A lysine in a loop of the target, a KEOPS complex Pcc1-like subunit from Candidatus Verstraetearchaeota, reaches between the heavy chain (HC) and light chain (LC) of an antibody Fv. All structures and outcomes described here are computed predictions, not measurements.

Target sequence: MIIMEFPIKSKLIINIDDPILADNIYRILIPEVKTTKSSKISIVKNNDNNVILYIEAKTIPGLRAILNSYLRWINSCLDVFSLKEKCLQNK

Starting Fv: VH: QVQLQQWGAGLLKPSETLSLTCAVYGGSGIYTIDSWIRQPPGKGLEWIGEIFNGRLIEYNPSLKSRVTISVDTSKNQFSLKLSSVTAADTAVYYCARTDSDDDGRRDTNWGQGTLVTVSS VL: DVVMTQSPLSLPVTPGEPASISCRSSQSLLDNAGNNKLDWYLQKPGQSPQLLIYLASNRASGVPDRFSGSGSGTDFTLKISRVEAEDVGVYYCMQDLFYPSTFGQGTKVEIK

Numbering is sequential along each chain. Antibody residues are marked HC or LC, and unmarked residues belong to the target. The lysine, K37, forms salt bridges with HC E50 and LC D96. Each mutant is made from, and compared with, the best design so far, called the reference.

The first mutant pairs LC F98W with LC Y99R in CDR-L3, where the phenylalanine rests on T36 and the tyrosine contacts M4 and K37 and hydrogen-bonds to K58. It is a much poorer predicted binder, with no reliable pose. An arginine between two target lysines may be repelled, though the bulkier tryptophan could also contribute.

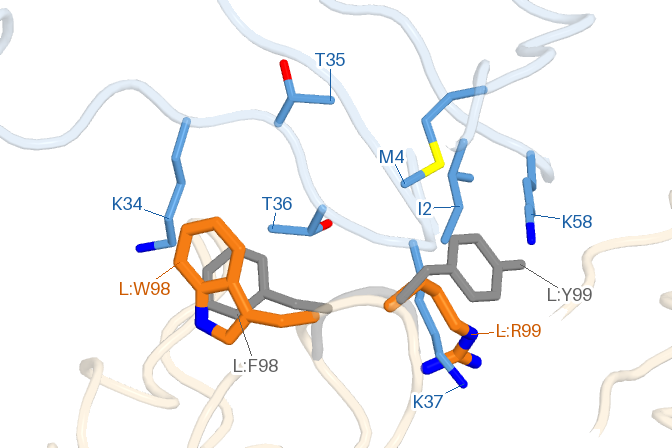
LC Y99R and LC F98W are overlaid on the reference pose near T36, K37 and K58, with old side chains gray, new ones orange and target residues blue. Dashes in these pictures mark polar contacts in a single prediction; the discussion ignores those that don't recur across predictions.

HC E58L, LC N32F and LC A33R come next. The glutamate grazes I2, I3 and M4, and the alanine touches A65. The asparagine lies against I41 and I66, hydrogen-bonding to S39 and the K34 backbone. The mutant is expected to be a much weaker binder. It settles into no dependable pose, so lost hydrogen bonds and crowding by arginine remain only possible causes.

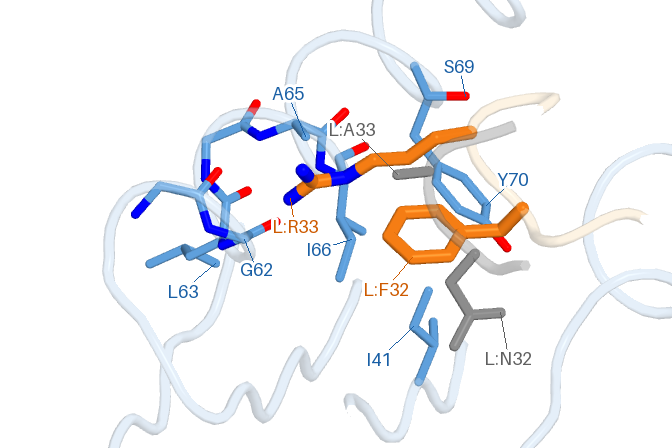
LC N32F and LC A33R are overlaid on the reference pose beside I41, A65 and I66.

LC L30Y alters a CDR-L1 residue whose backbone hydrogen-bonds to K34. Predicted binding is essentially unchanged. The bond persists, as suits a main-chain interaction, and a new contact between HC E58 and M4 brings no evident benefit.

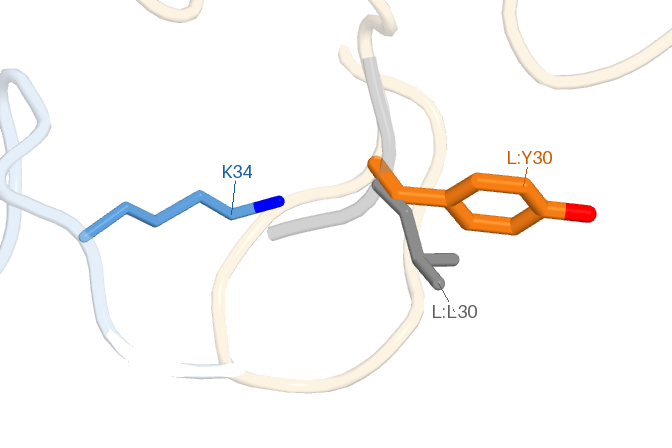
LC L30Y is shown with K34.

LC N32Y, LC L97Y and LC F98Y introduce tyrosines together. The asparagine is the one bonded to S39 and K34. The leucine and phenylalanine both lie on T36, and the leucine also pairs backbone to backbone with K37. This mutant is expected to be a stronger binder and becomes the reference. LC Y32 spreads across K34, I41, A65, I66, Y70 and W73, with hydrogen bonds to the E32 backbone and, through its own backbone, to S69. LC Y97 adds packing on K34, while LC Y98 stays on T36. HC L56 gains F6, and LC L30 and LC A33 lose their contacts. Broader burial of nonpolar surface probably helps, but no single substitution can be credited.

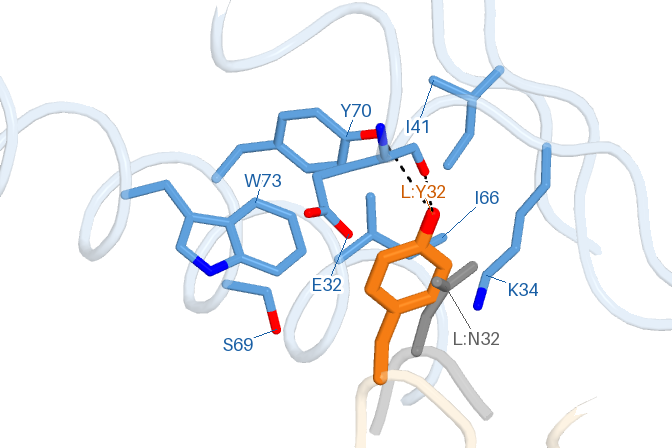
LC N32Y is shown among E32, I41, I66 and Y70, with the old binder overlaid on the new pose.

HC F52W, in CDR-H2, accompanies LC Y99S. In the reference, the phenylalanine lies on K58, and the tyrosine touches K37 and hydrogen-bonds to K58. The result is a better predicted binder, and both substitutions are carried forward. The tryptophan reaches P7 as well as K58, while the serine keeps the K37 contact without the K58 bond. LC D96 loses some packing on K37. The larger ring may contribute, since proline and the aliphatic stem of lysine both pack well against aromatic faces.

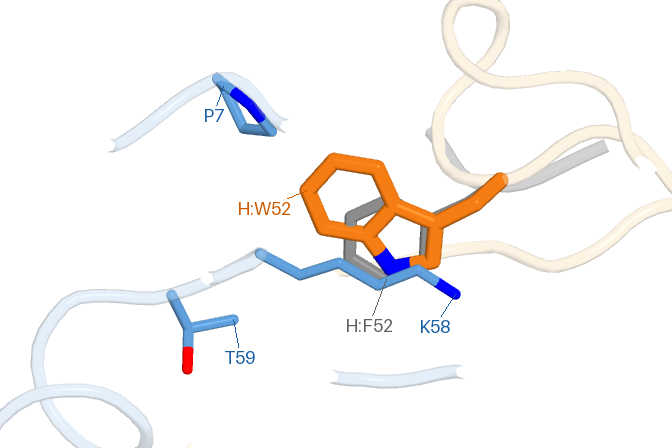
HC F52W is shown beside P7, K58 and T59.

HC I33T changes a CDR-H1 residue with no persistent target contact. The mutant is expected to be a stronger binder, making it the new reference. The threonine has no steady contact either, but HC E50 now packs against K37. The effect is presumably indirect, perhaps through room for the glutamate to settle.

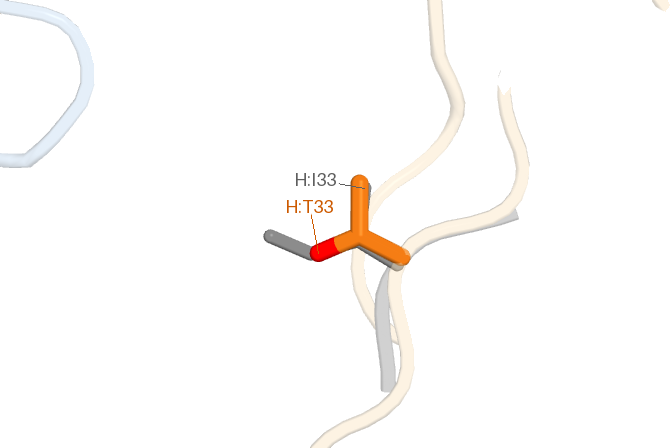
HC I33T is shown with no target residue near enough to draw.

HC G54Y, HC L56M and LC Y97F are then combined. The glycine makes no regular contact, the leucine covers M4, E5, F6 and K58, and the tyrosine packs on K34 and T36 and hydrogen-bonds to K34. The mutant is neither a better nor a poorer predicted binder, so the reference stands. HC Y54 only brushes M1 and I2, and HC M56 gives up M4. LC F97 keeps the packing without the K34 bond, suggesting that the ring matters more than its hydroxyl, unless the substitutions offset one another.

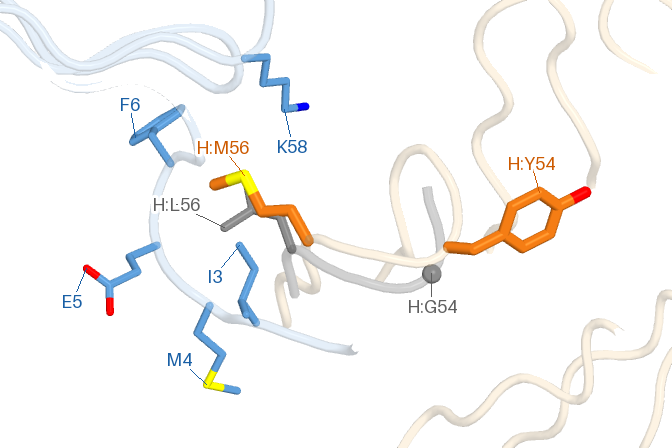
HC L56M and HC G54Y are shown near M4, E5, F6 and K58.

HC W52F, LC Y32H and LC Y97D act on the rings that cover, respectively, P7, K58 and T59; the patch around I66; and K34 and T36. A much poorer predicted binder results. The phenylalanine misses P7, the histidine loses K34 and A65, and the aspartate retains only the backbone bond to K37. HC E50 also stops packing on K37. Shrinking all these surfaces probably adds up to the loss.

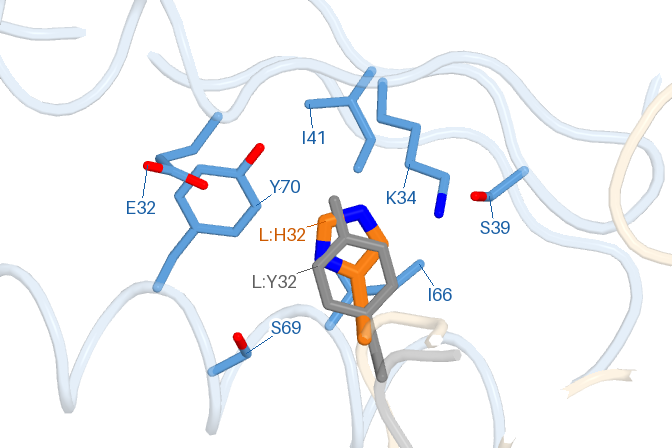
LC Y32H is shown among K34, I41, I66 and Y70.

HC W52N replaces the tryptophan on P7, K58 and T59, while LC S99Y restores tyrosine where serine touches K37. This combination is expected to be a much weaker binder. The tyrosine regains its K58 hydrogen bond, but the asparagine touches only K58, and HC E50 loses its K37 packing. The recovered bond apparently cannot make up for the missing tryptophan.

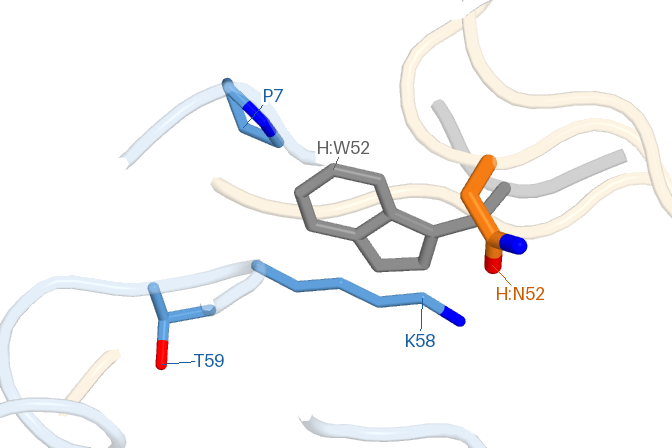
HC W52N is shown beside P7, K58 and T59.

With HC G54K and LC Y97S, the substitutions fall on the non-contacting glycine and the tyrosine lying over K34 and T36. The mutant is a poorer predicted binder. The new lysine merely skims I2, and the serine keeps the backbone bond to K37 but reaches neither K34 nor T36. LC K37 gains a hydrogen bond to S38, which seems not to repay the lost ring.

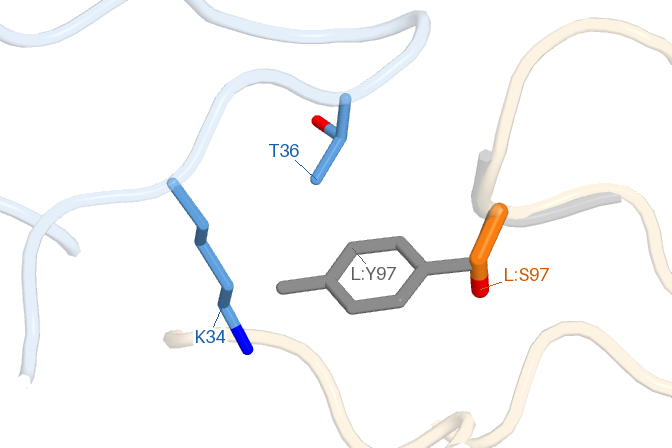
LC Y97S is shown with K34 and T36.

LC S101P removes a serine that hydrogen-bonds to K37. A weaker binder is expected. Proline touches the lysine but has no hydroxyl to offer its ammonium group, and both HC E50 and LC S99 lose their packing on it. The serine probably helps hold K37 in place, although proline may also distort the loop.

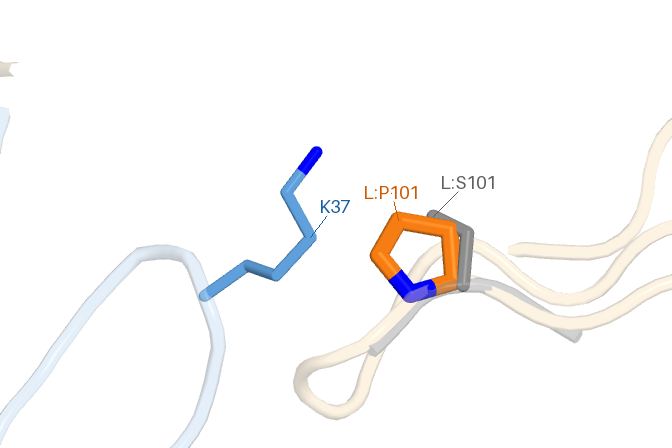
LC S101P is shown with K37.

HC G54A, at the glycine without steady contacts, is paired with LC S99R, at the serine against K37. This is a much poorer predicted binder, and no consistent pose emerges. Both mutants with LC R99 behave this way, which fits repulsion by K37 and K58, although neither tests the arginine alone.

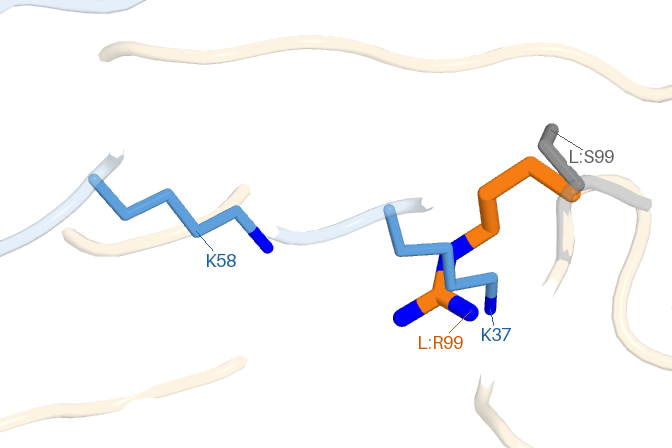
LC S99R is overlaid on the reference pose near K37 and K58.

HC R55K, LC Y32R and LC S101R alter an arginine that grazes I3 and P7, the tyrosine on the I66 patch, and the serine bonded to K37. The mutant is expected to be a much weaker binder and lacks a trustworthy pose. Plausibly, one new arginine suits the largely nonpolar patch badly and the other opposes the charge of K37.

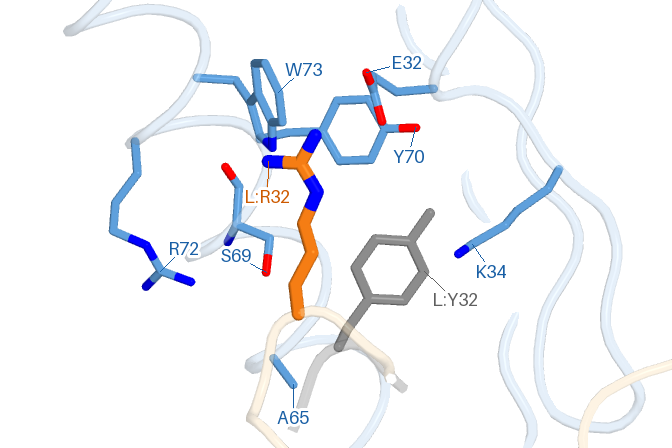
LC Y32R is overlaid on the reference pose near K34, A65, S69 and Y70.

LC D96T, LC Y97Q and LC Y98M replace the aspartate paired with K37 and the tyrosines covering K34 and T36. Together they give a poorer predicted binder. The threonine hardly reaches K37, and the glutamine and methionine keep T36 but lose K34. HC E58 forms a salt bridge with K37 and LC K37 bonds to S38, yet HC E50 and LC S99 no longer pack on the target lysine. The lost charge and the lost rings may both matter.

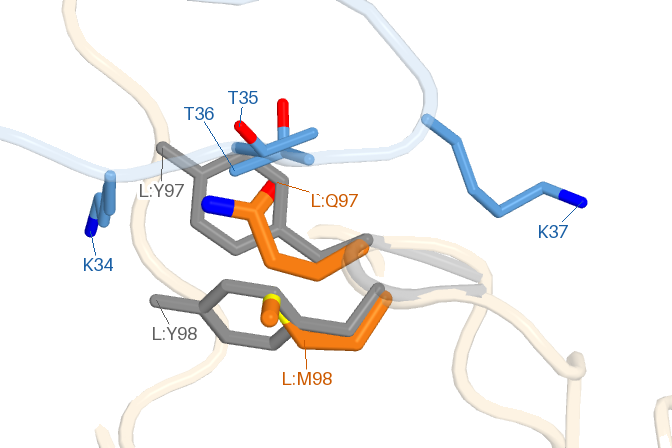
LC Y97Q and LC Y98M are shown along K34, T35, T36 and K37.

HC W52D puts an acid in place of the tryptophan spanning P7, K58 and T59. It is expected to be a much weaker binder. The aspartate forms a salt bridge with K58, but the ring's packing disappears, as does that of HC E50 on K37. This single substitution suggests that covering the lysine's stem and its neighbors is worth more here than pairing with its charge.

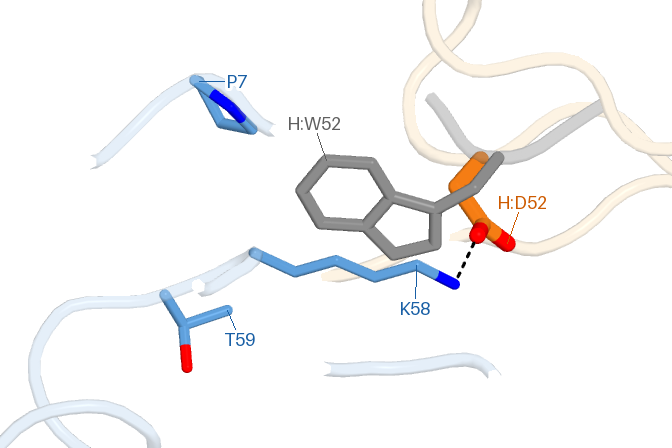
HC W52D is shown beside P7, K58 and T59.

LC D96H and LC Y97S revisit the aspartate salt-bridged to K37 and the tyrosine over K34 and T36. The mutant is a poorer predicted binder. Histidine scarcely contacts K37, and serine keeps only the backbone bond. Again LC K37 bonds to S38, and HC E50 loses packing. Because the other LC Y97S mutant also declines, the cost of the missing salt bridge is uncertain.

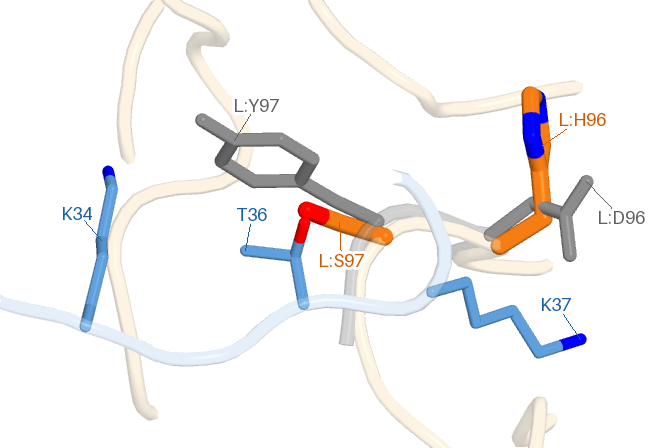
LC Y97S and LC D96H are shown near K34, T36 and K37.

HC E50Y, HC R55N and LC Y32G change the other acid paired with K37, the arginine grazing I3 and P7, and the tyrosine on the I66 patch. The expectation is a much weaker binder, for which no credible pose is found. Removing a charge partner and a broad packing surface together is a likely cause.

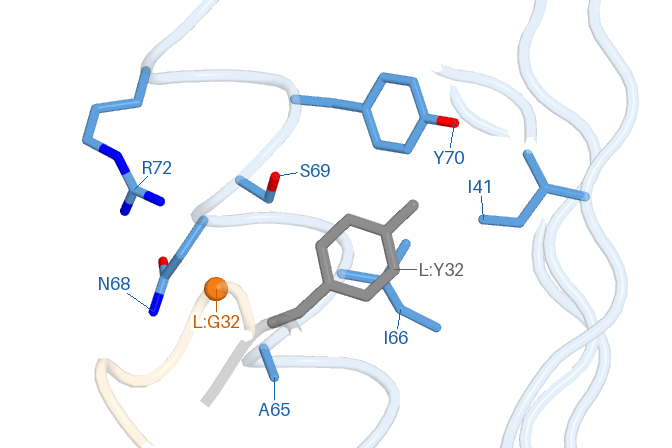
LC Y32G is overlaid on the reference pose near I41, A65, I66 and Y70.

LC Y32V alone tests the tyrosine that contacts K34, I41, A65, I66, S69 and Y70. The mutant is a poorer predicted binder. Valine packs only on I66, with a backbone bond to S69. HC I51 and HC I57 gain contacts along I2, I3 and M4, while HC E50 loses its K37 packing. Nonpolar character alone seems insufficient without the reach to span the patch.

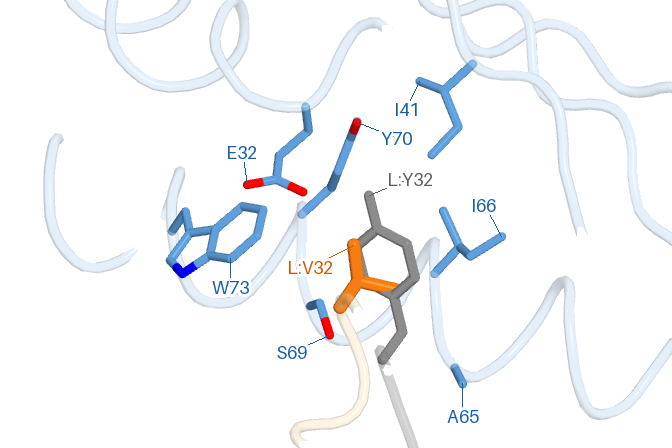
LC Y32V is shown among I41, A65, I66 and Y70.

The best design overall carries HC I33T, HC F52W, LC N32Y, LC L97Y, LC F98Y and LC Y99S. It is expected to be a much stronger binder than the starting Fv, though its modelled interface is only moderately certain.

Final Fv: VH: QVQLQQWGAGLLKPSETLSLTCAVYGGSGIYTTDSWIRQPPGKGLEWIGEIWNGRLIEYNPSLKSRVTISVDTSKNQFSLKLSSVTAADTAVYYCARTDSDDDGRRDTNWGQGTLVTVSS VL: DVVMTQSPLSLPVTPGEPASISCRSSQSLLDYAGNNKLDWYLQKPGQSPQLLIYLASNRASGVPDRFSGSGSGTDFTLKISRVEAEDVGVYYCMQDYYSPSTFGQGTKVEIK

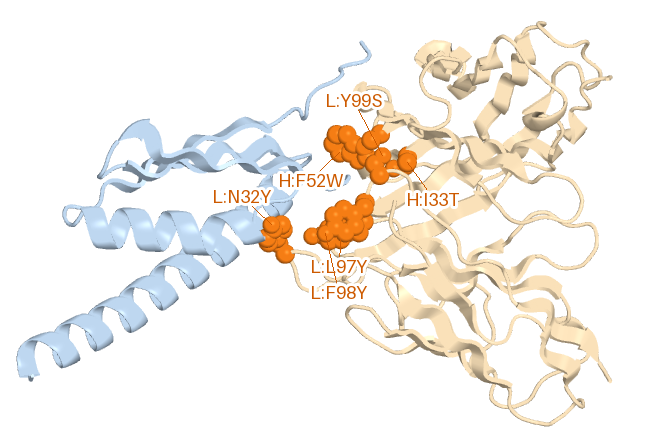
The final complex is shown with the target pale blue, the binder pale orange and the substituted side chains as orange spheres.

The predictions favor a polar, acidic cradle for K37, made of HC E50, LC D96 and LC S101, with aromatic packing on either side. HC W52 covers P7, K58 and T59, next to HC L56 on M4, E5 and F6. LC Y32 spans the patch around I41, I66 and Y70, where phenylalanine, tried only in a much poorer combination, is unproven. LC Y97 and LC Y98 cover K34 and T36, and phenylalanine appears tolerated at LC 97. Serine at LC 99 and threonine at HC 33 complete the preferred set. The models disfavor arginine near K37 and K58, proline at LC 101, and small side chains in place of the rings at HC 52, LC 32 and LC 97, even when the exchange at HC 52 buys a salt bridge.